Student: The target is a MutT-type 8-oxo-dGTP pyrophosphatase from Pseudomonas: MSVIAIVIDGRKIKPTALIQLHKALNQPLQTLKSLCNEGNPILEIEVFEEDLQERLKTIRSVLEIVSGEKIAAKFYEIPYGEKYVGNKNLDKWKVTADFVNSMLNAVDDEFERQSNT

The starting binder is a nanobody: DVQLVESGGGLVQPGGSLRLSCAASGFLFVLLSMSWFRQAPGKEREFIGAITSLEGDTYYAVSEKGRFTISRDNSKNTLYLQMNSLRPEDTAVYYCAAIFHRRISDDESFYEYWGQGTLVTVSS

A model of the two together, with the target as the first chain:
Amino acid sequence: MSVIAIVIDGRKIKPTALIQLHKALNQPLQTLKSLCNEGNPILEIEVFEEDLQERLKTIRSVLEIVSGEKIAAKFYEIPYGEKYVGNKNLDKWKVTADFVNSMLNAVDDEFERQSNT
Amino acid sequence: DVQLVESGGGLVQPGGSLRLSCAASGFLFVLLSMSWFRQAPGKEREFIGAITSLEGDTYYAVSEKGRFTISRDNSKNTLYLQMNSLRPEDTAVYYCAAIFHRRISDDESFYEYWGQGTLVTVSS
């Protein structure tokens, strides 16, 4: 399954953004701070699983927080069998926020198409 | 749980044409990047070409020399391989492969989902 990874671009994160991410990701504030300081993903999620709708909602929430707080972030689409940590091909897997939004929209469009058939 | 089933293989004379299909079951076909590979008897599996998710850009192995065309029909959840000017050396089992990713690769280990293959025999 493809993995979406989101890394905050920078070592300091606004308290308001941190609180929102804490609520959206259900992760302790200190865990999120550590991930940012280490340059590790605040979200690293396998997308195409049985609970797809909940996974998409989580990704949307993070995108909205990052955009609304004007936080610089990096996005990755990591292929089957790979992870973010220790990955030597991260430059190859880097994507834009626009691509992630396009993926989310394509899933919504496909649900609408199948519900009309 | 993507399942891939190839069809359209068979016996064809040299210089002939054949269109292979790969029917995908499961959800979100449009988000699959897909590829064709083949394996001739006694040889390693080789990359033929691929088509990207969403945008549908095509890529071909240099050795194909423009004889093969890859396309997809997202409304039918089907990948196609059009083969023209067939030669005896095209005799192989043809496989489709897929992954939920925007990129393609000529490395077979990149792909998560595989069909069981369809045999193409090019002979007089």
């Amino acid at each position: 399954m493809s993995v979406i990874a989101i890394v905050i671009d920078g070592r300091k994160i606004k308290p308001t953004a941190l609180i929102q991410l804490h609520k959206a990701l259900n992760q302790p504030l200190q865990t999120l701070k550590s991930l940012c300081n280490e340059g590790n993903p605040i979200l690293e999620i396998e997308v195409f699983e049985e609970d797809l709708q909940e996974r998409l909602k989580t990704i949307r929430s993070v995108l909205e927080i990052v955009s609304g707080e004007k936080i610089a972030a990096k996005f990755y689409e990591i292929p089957y069998g790979e992870k973010y940590v220790g990955n030597k091909n991260l430059d190859k897997w880097k994507v834009t926020a626009d691509f992630v939004n396009s993926m989310l929209n394509a899933v919504d469009d496909e649900f609408e198409r199948q519900s009309n058939t | 749980d993507v399942q891939l089933v190839e069809s359209g293989g068979g016996l064809v004379q040299p210089g002939g044409s054949l269109r292979l299909s790969c029917a995908a079951s499961g959800f979100l076909f449009v988000l699959l990047s897909m590829s064709w590979f083949r394996q001739a008897p006694g040889k390693e599996r080789e990359f033929i070409g691929a088509i990207t998710s969403l945008e549908g850009d095509t890529y071909y192995a240099v050795s194909e020399k423009g004889r093969f065309t890859i396309s997809r029909d997202n409304s039918k959840n089907t990948l196609y391989l059009q083969m023209n000017s067939l030669r005896p050396e095209d005799t192989a089992v043809y496989y489709c492969a897929a992954i939920f990713h925007r990129r393609i690769s000529d490395d077979e280990s990149f792909y998560e989902y595989w069909g069981q293959g369809t045999l193409v025999t090019v002979s007089s």

Where do they meet?

Tutor: The binder's CDR1 loop lies against target Phe48 and the helical residues Met103, Val107 and Glu110. CDR3 hydrogen-bonds to a target strand at Glu77 and reaches Met1, Pro79, Trp93 and Phe99. Numbering is sequential along each chain, not by an antibody scheme. All structures and changes in binding here are computed, not measured.

Student: Binder Leu54 grazes target Phe99 and Ala106, while binder Arg102 hydrogen-bonds to Glu77 and Lys94 and touches Val95 and Phe99. Is the L54P, R102L mutant expected to keep, gain or lose binding?

Tutor: Likely to lose a great deal. No reliable bound arrangement emerges. Leucine cannot make arginine's side-chain hydrogen bond, and proline may distort CDR2, so either could be responsible.

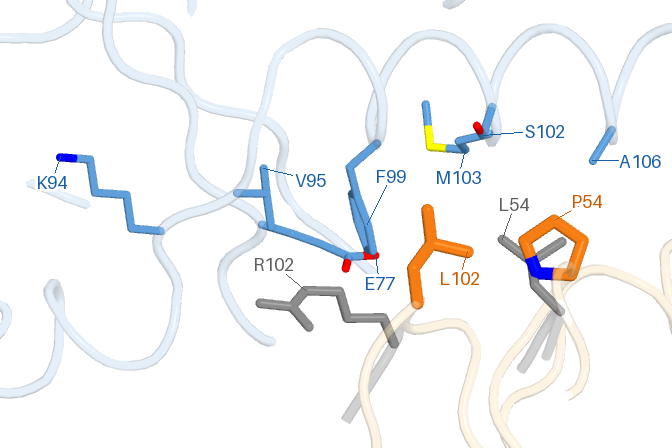
R102L and L54P near target Glu77, Lys94 and Phe99, with old side chains gray, new ones orange and target residues blue. These views use one predicted model apiece and draw its polar contacts as dashes; only those that persist from model to model count as bonds in the text.

Student: Binder His101 hydrogen-bonds to the backbone of target Glu77 and rests against Pro79 and Trp93. Would H101Y hurt binding?

Tutor: Yes, it's predicted to hurt badly, leaving the binder's placement uncertain. The longer tyrosine probably cannot reproduce that bond in the same space.

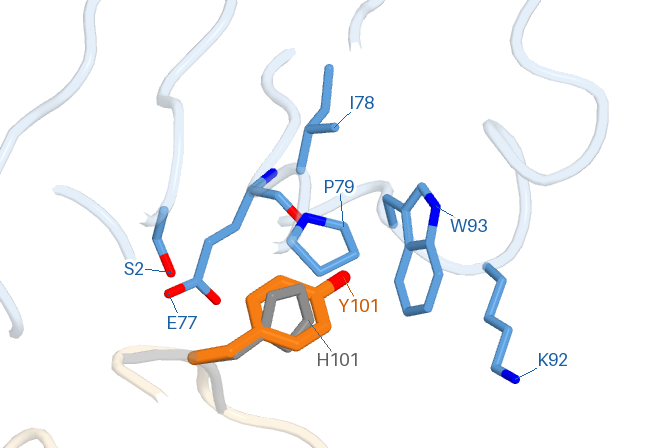
H101Y, laid onto the earlier design's pose, beside target Glu77, Pro79 and Trp93.

Student: Binder Ile99 touches target Pro79, and binder Arg103 lies along Lys92 and Trp93, bonding to the Lys92 backbone. Should I expect I99Y with R103Q to leave binding intact, or change it?

Tutor: Expect a large change for the worse, with no convincing complex. Tyrosine may crowd Pro79, or the shorter glutamine may miss Lys92.

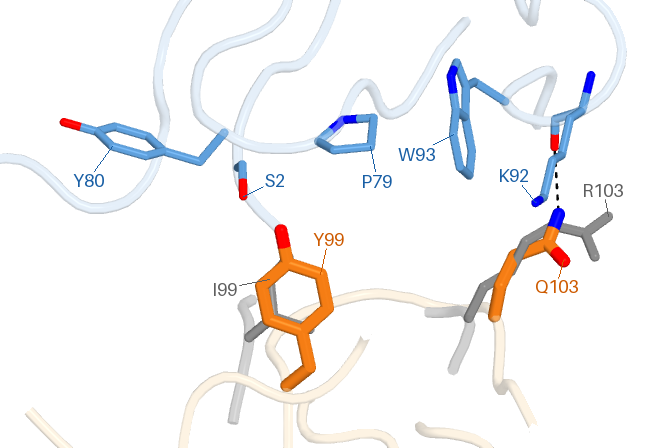
I99Y and R103Q with target Pro79, Lys92 and Trp93.

Student: Binder Leu28 contacts target Phe48, Val107 and Glu110, and binder Phe110 contacts Pro79 and Trp93. True or false: L28V with F110Y changes binding very little.

Tutor: False; predicted binding deteriorates. Val28 trades Phe48 for Ala106, and Tyr110 finds no lasting contact, although binder Leu54 settles against Phe99. Lost hydrophobic packing at either replacement could explain it.

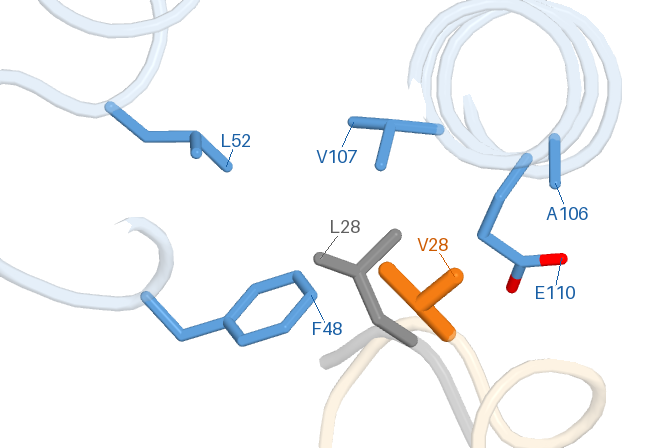
L28V with target Phe48, Ala106, Val107 and Glu110.

Student: Binder Phe100 sits against target Met1 and Phe48, its backbone bonded to Ser2. How does F100N fare together with R102L, which again removes the arginine reaching Lys94?

Tutor: It likely loses much of its binding, and no dependable pose appears. Removing the aromatic ring, the arginine's bond or both may loosen CDR3.

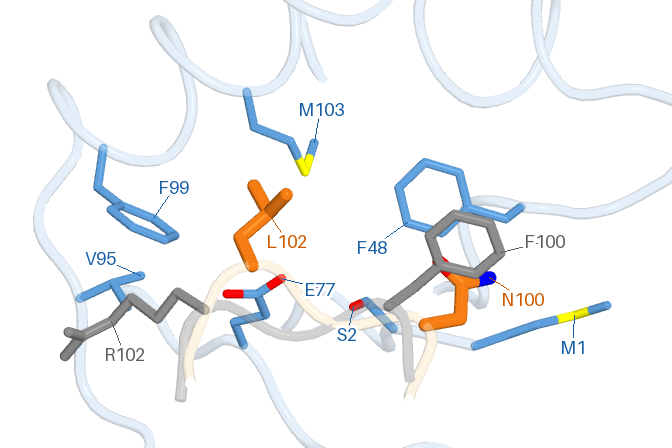
F100N and R102L with target Met1, Phe48, Glu77 and Phe99.

Student: Would it hurt to replace that same ring through F100T and add Y113V, where the binder's tyrosine only brushes target Met1?

Tutor: Yes, the predicted damage is severe, with no clear docking. Both mutants with a small polar residue at 100 fare poorly, hinting that the ring matters, though neither isolates it.

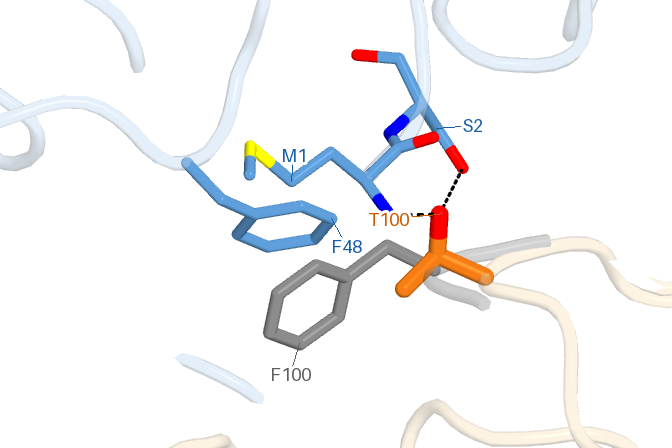
F100T with target Met1, Ser2 and Phe48.

Student: Should I expect L54V alone to change binding, given how lightly that CDR2 leucine meets target Phe99 and Ala106?

Tutor: Expect a change for the better; this mutant replaces the starting design as the current lead. Val54 nestles against Phe99, Ser102 and Met103, perhaps because its compact shape fits the helix. CDR1 contacts shift too: Val30 gains target Ala106, Leu31 trades Met103 for Val107, and Leu28 and Leu31 leave Phe48.

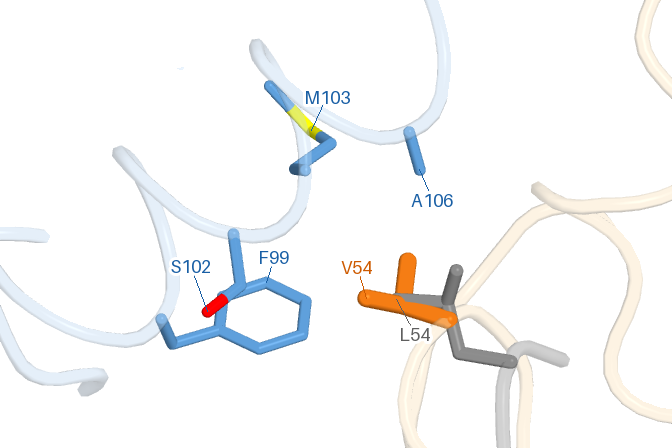
L54V with target Phe99, Ser102, Met103 and Ala106.

Student: Binder His101 still bonds to target Glu77 beside Pro79 and Trp93. True or false: compared with the current lead, H101W changes little.

Tutor: False; computed binding deteriorates sharply, and the binder cannot be placed reliably. As with tyrosine, a larger ring seems incompatible with histidine's bonding geometry.

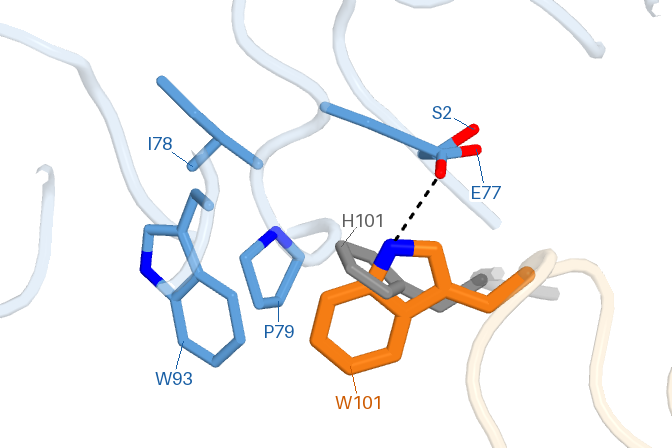
H101W with target Glu77, Pro79 and Trp93.

Student: Binder Leu28 now touches target Met1 and Val107. Does adding only L28V keep, gain or lose binding?

Tutor: Likely to lose binding. Val28 retains Val107 but not Met1, while binder Leu31 regains Met103. Valine is apparently too short to span this patch.

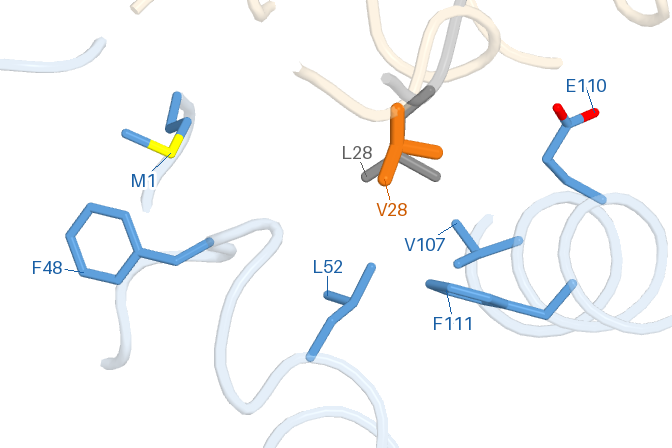
L28V with target Met1, Val107 and Glu110.

Student: In the current lead, Arg102 leans on target Phe99 and bonds through its backbone to Glu77. Would R102Y hurt?

Tutor: Yes, it's predicted to hurt greatly, and no trustworthy complex results. A bulky, rigid ring may not fit where flexible arginine does.

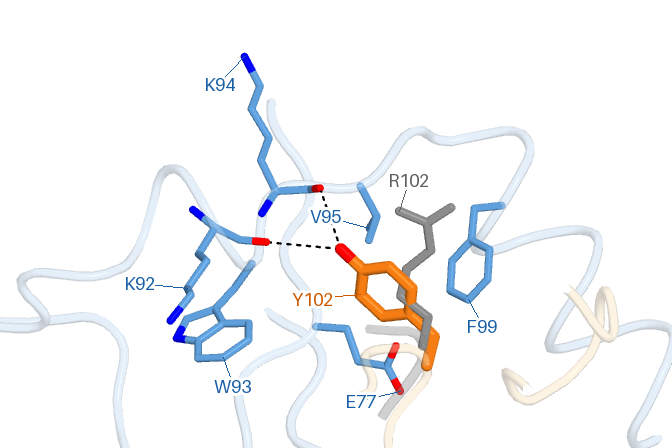
R102Y with target Glu77, Trp93, Val95 and Phe99.

Student: What about R102H at that spot, plus F100Y, where the binder's phenylalanine now touches just target Met1? Should I expect binding to stay intact, or change?

Tutor: It is predicted to change for the better, so both join Val54 in the current lead. Tyr100 keeps Met1. His102 keeps the backbone bond, adds a side-chain hydrogen bond to Glu77, and contacts Trp93, Val95 and Phe99. That extra bond is a plausible reason, but the two replacements' contributions cannot be separated.

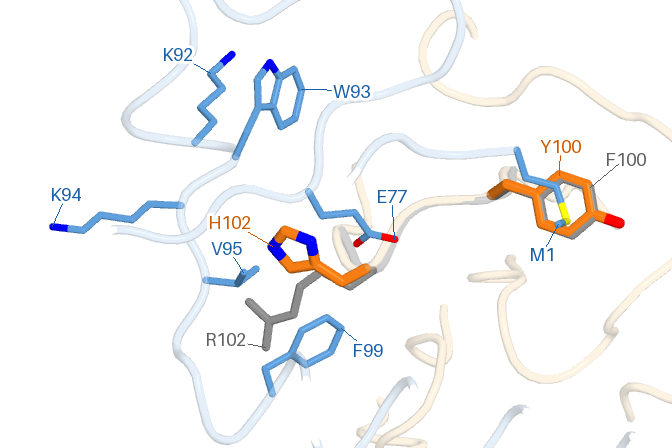
R102H and F100Y with target Met1, Glu77, Val95 and Phe99.

Student: True or false: H102F, replacing the histidine bonded to target Glu77, changes binding very little.

Tutor: False; modelled binding falls steeply, with no settled pose. Phenylalanine is larger and its ring cannot make that bond. Together with the tyrosine result, this suggests that being aromatic is not enough.

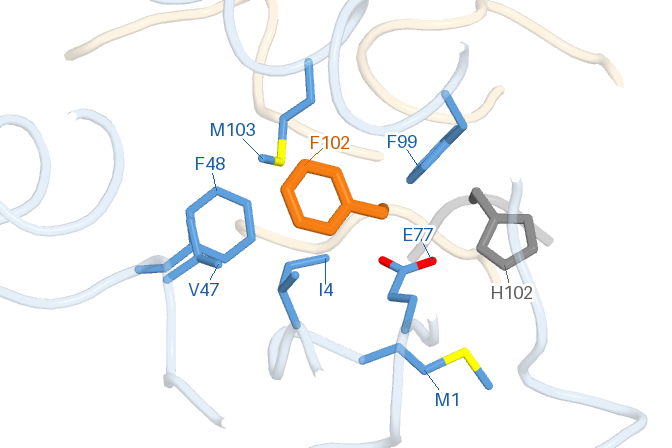
H102F with target Phe48, Glu77 and Phe99.

Student: Binder Phe110 currently rests on target Trp93. Is F110W expected to keep, gain or lose binding?

Tutor: Likely to gain, and it becomes the current lead. Trp110 covers both Pro79 and Trp93, while binder His102 gives up Trp93. The broader ring probably buries more hydrophobic surface.

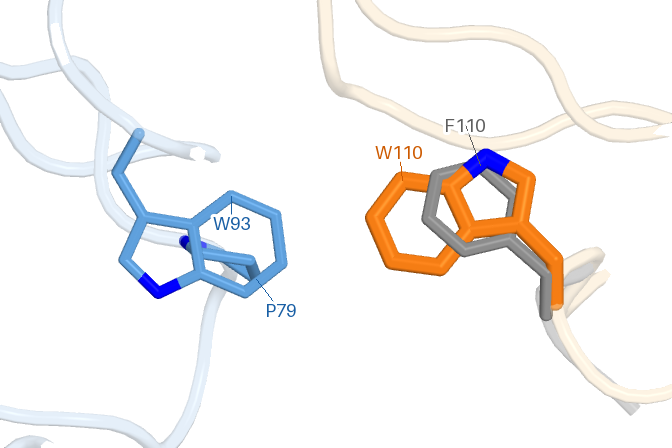
F110W with target Pro79 and Trp93.

Student: Binder Phe29 hydrogen-bonds through its backbone to target Glu110. Would F29Y hurt?

Tutor: No, likely no real effect, so the current lead keeps Phe29. The bond persists, presumably because it needs no particular side chain. Binder Asn74 gains a backbone bond to target Arg113, while binder Leu28 loses Glu110.

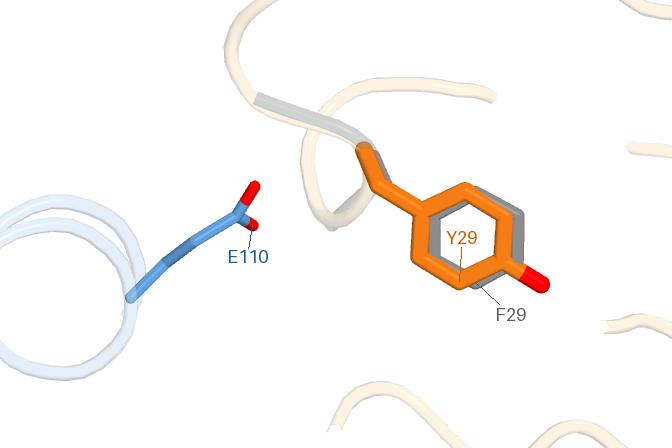
F29Y with target Glu110.

Student: Binder Phe27 meets target Met1, Glu49 and Leu52. Should I expect F27L to leave binding intact, or change it?

Tutor: Expect it to stay about intact; the current lead is unchanged. Leu27 retains only Glu49, and binder Leu28 and Val30 stop packing against Glu110. The contacts don't explain why this costs so little.

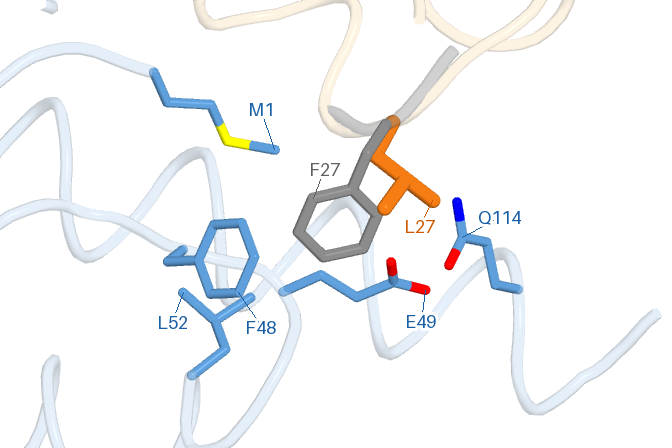
F27L with target Met1, Glu49 and Leu52.

Student: Which design is best overall?

Tutor: The one carrying L54V, F100Y, R102H and F110W, with a confidently modelled interface and far better predicted binding than the start: DVQLVESGGGLVQPGGSLRLSCAASGFLFVLLSMSWFRQAPGKEREFIGAITSVEGDTYYAVSEKGRFTISRDNSKNTLYLQMNSLRPEDTAVYYCAAIYHHRISDDESWYEYWGQGTLVTVSS

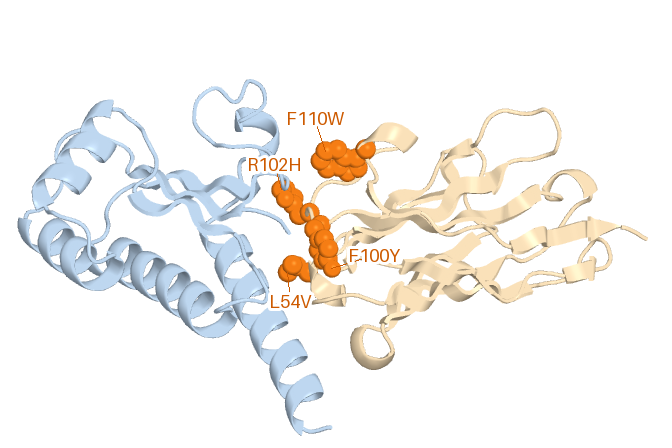
The final complex, with the target pale blue, the binder pale orange and side chains differing from the start as orange spheres.

Student: So what does this target want from a binder?

Tutor: In CDR3, the predictions favor compact, hydrogen-bonding histidines at 101 and 102 against target Glu77, and a broad tryptophan at 110 over Pro79 and Trp93. An aromatic ring at 100 near Met1 and Arg103 reaching Lys92 also look useful, though that evidence comes from paired replacements. Along the target's helical face, they favor a small hydrophobic valine at binder position 54 and leucine's reach at 28, while 27 and 29 tolerate conservative changes. They argue against larger aromatic rings at 101 or 102, shortening Leu28 and, less certainly, small polar residues at 100.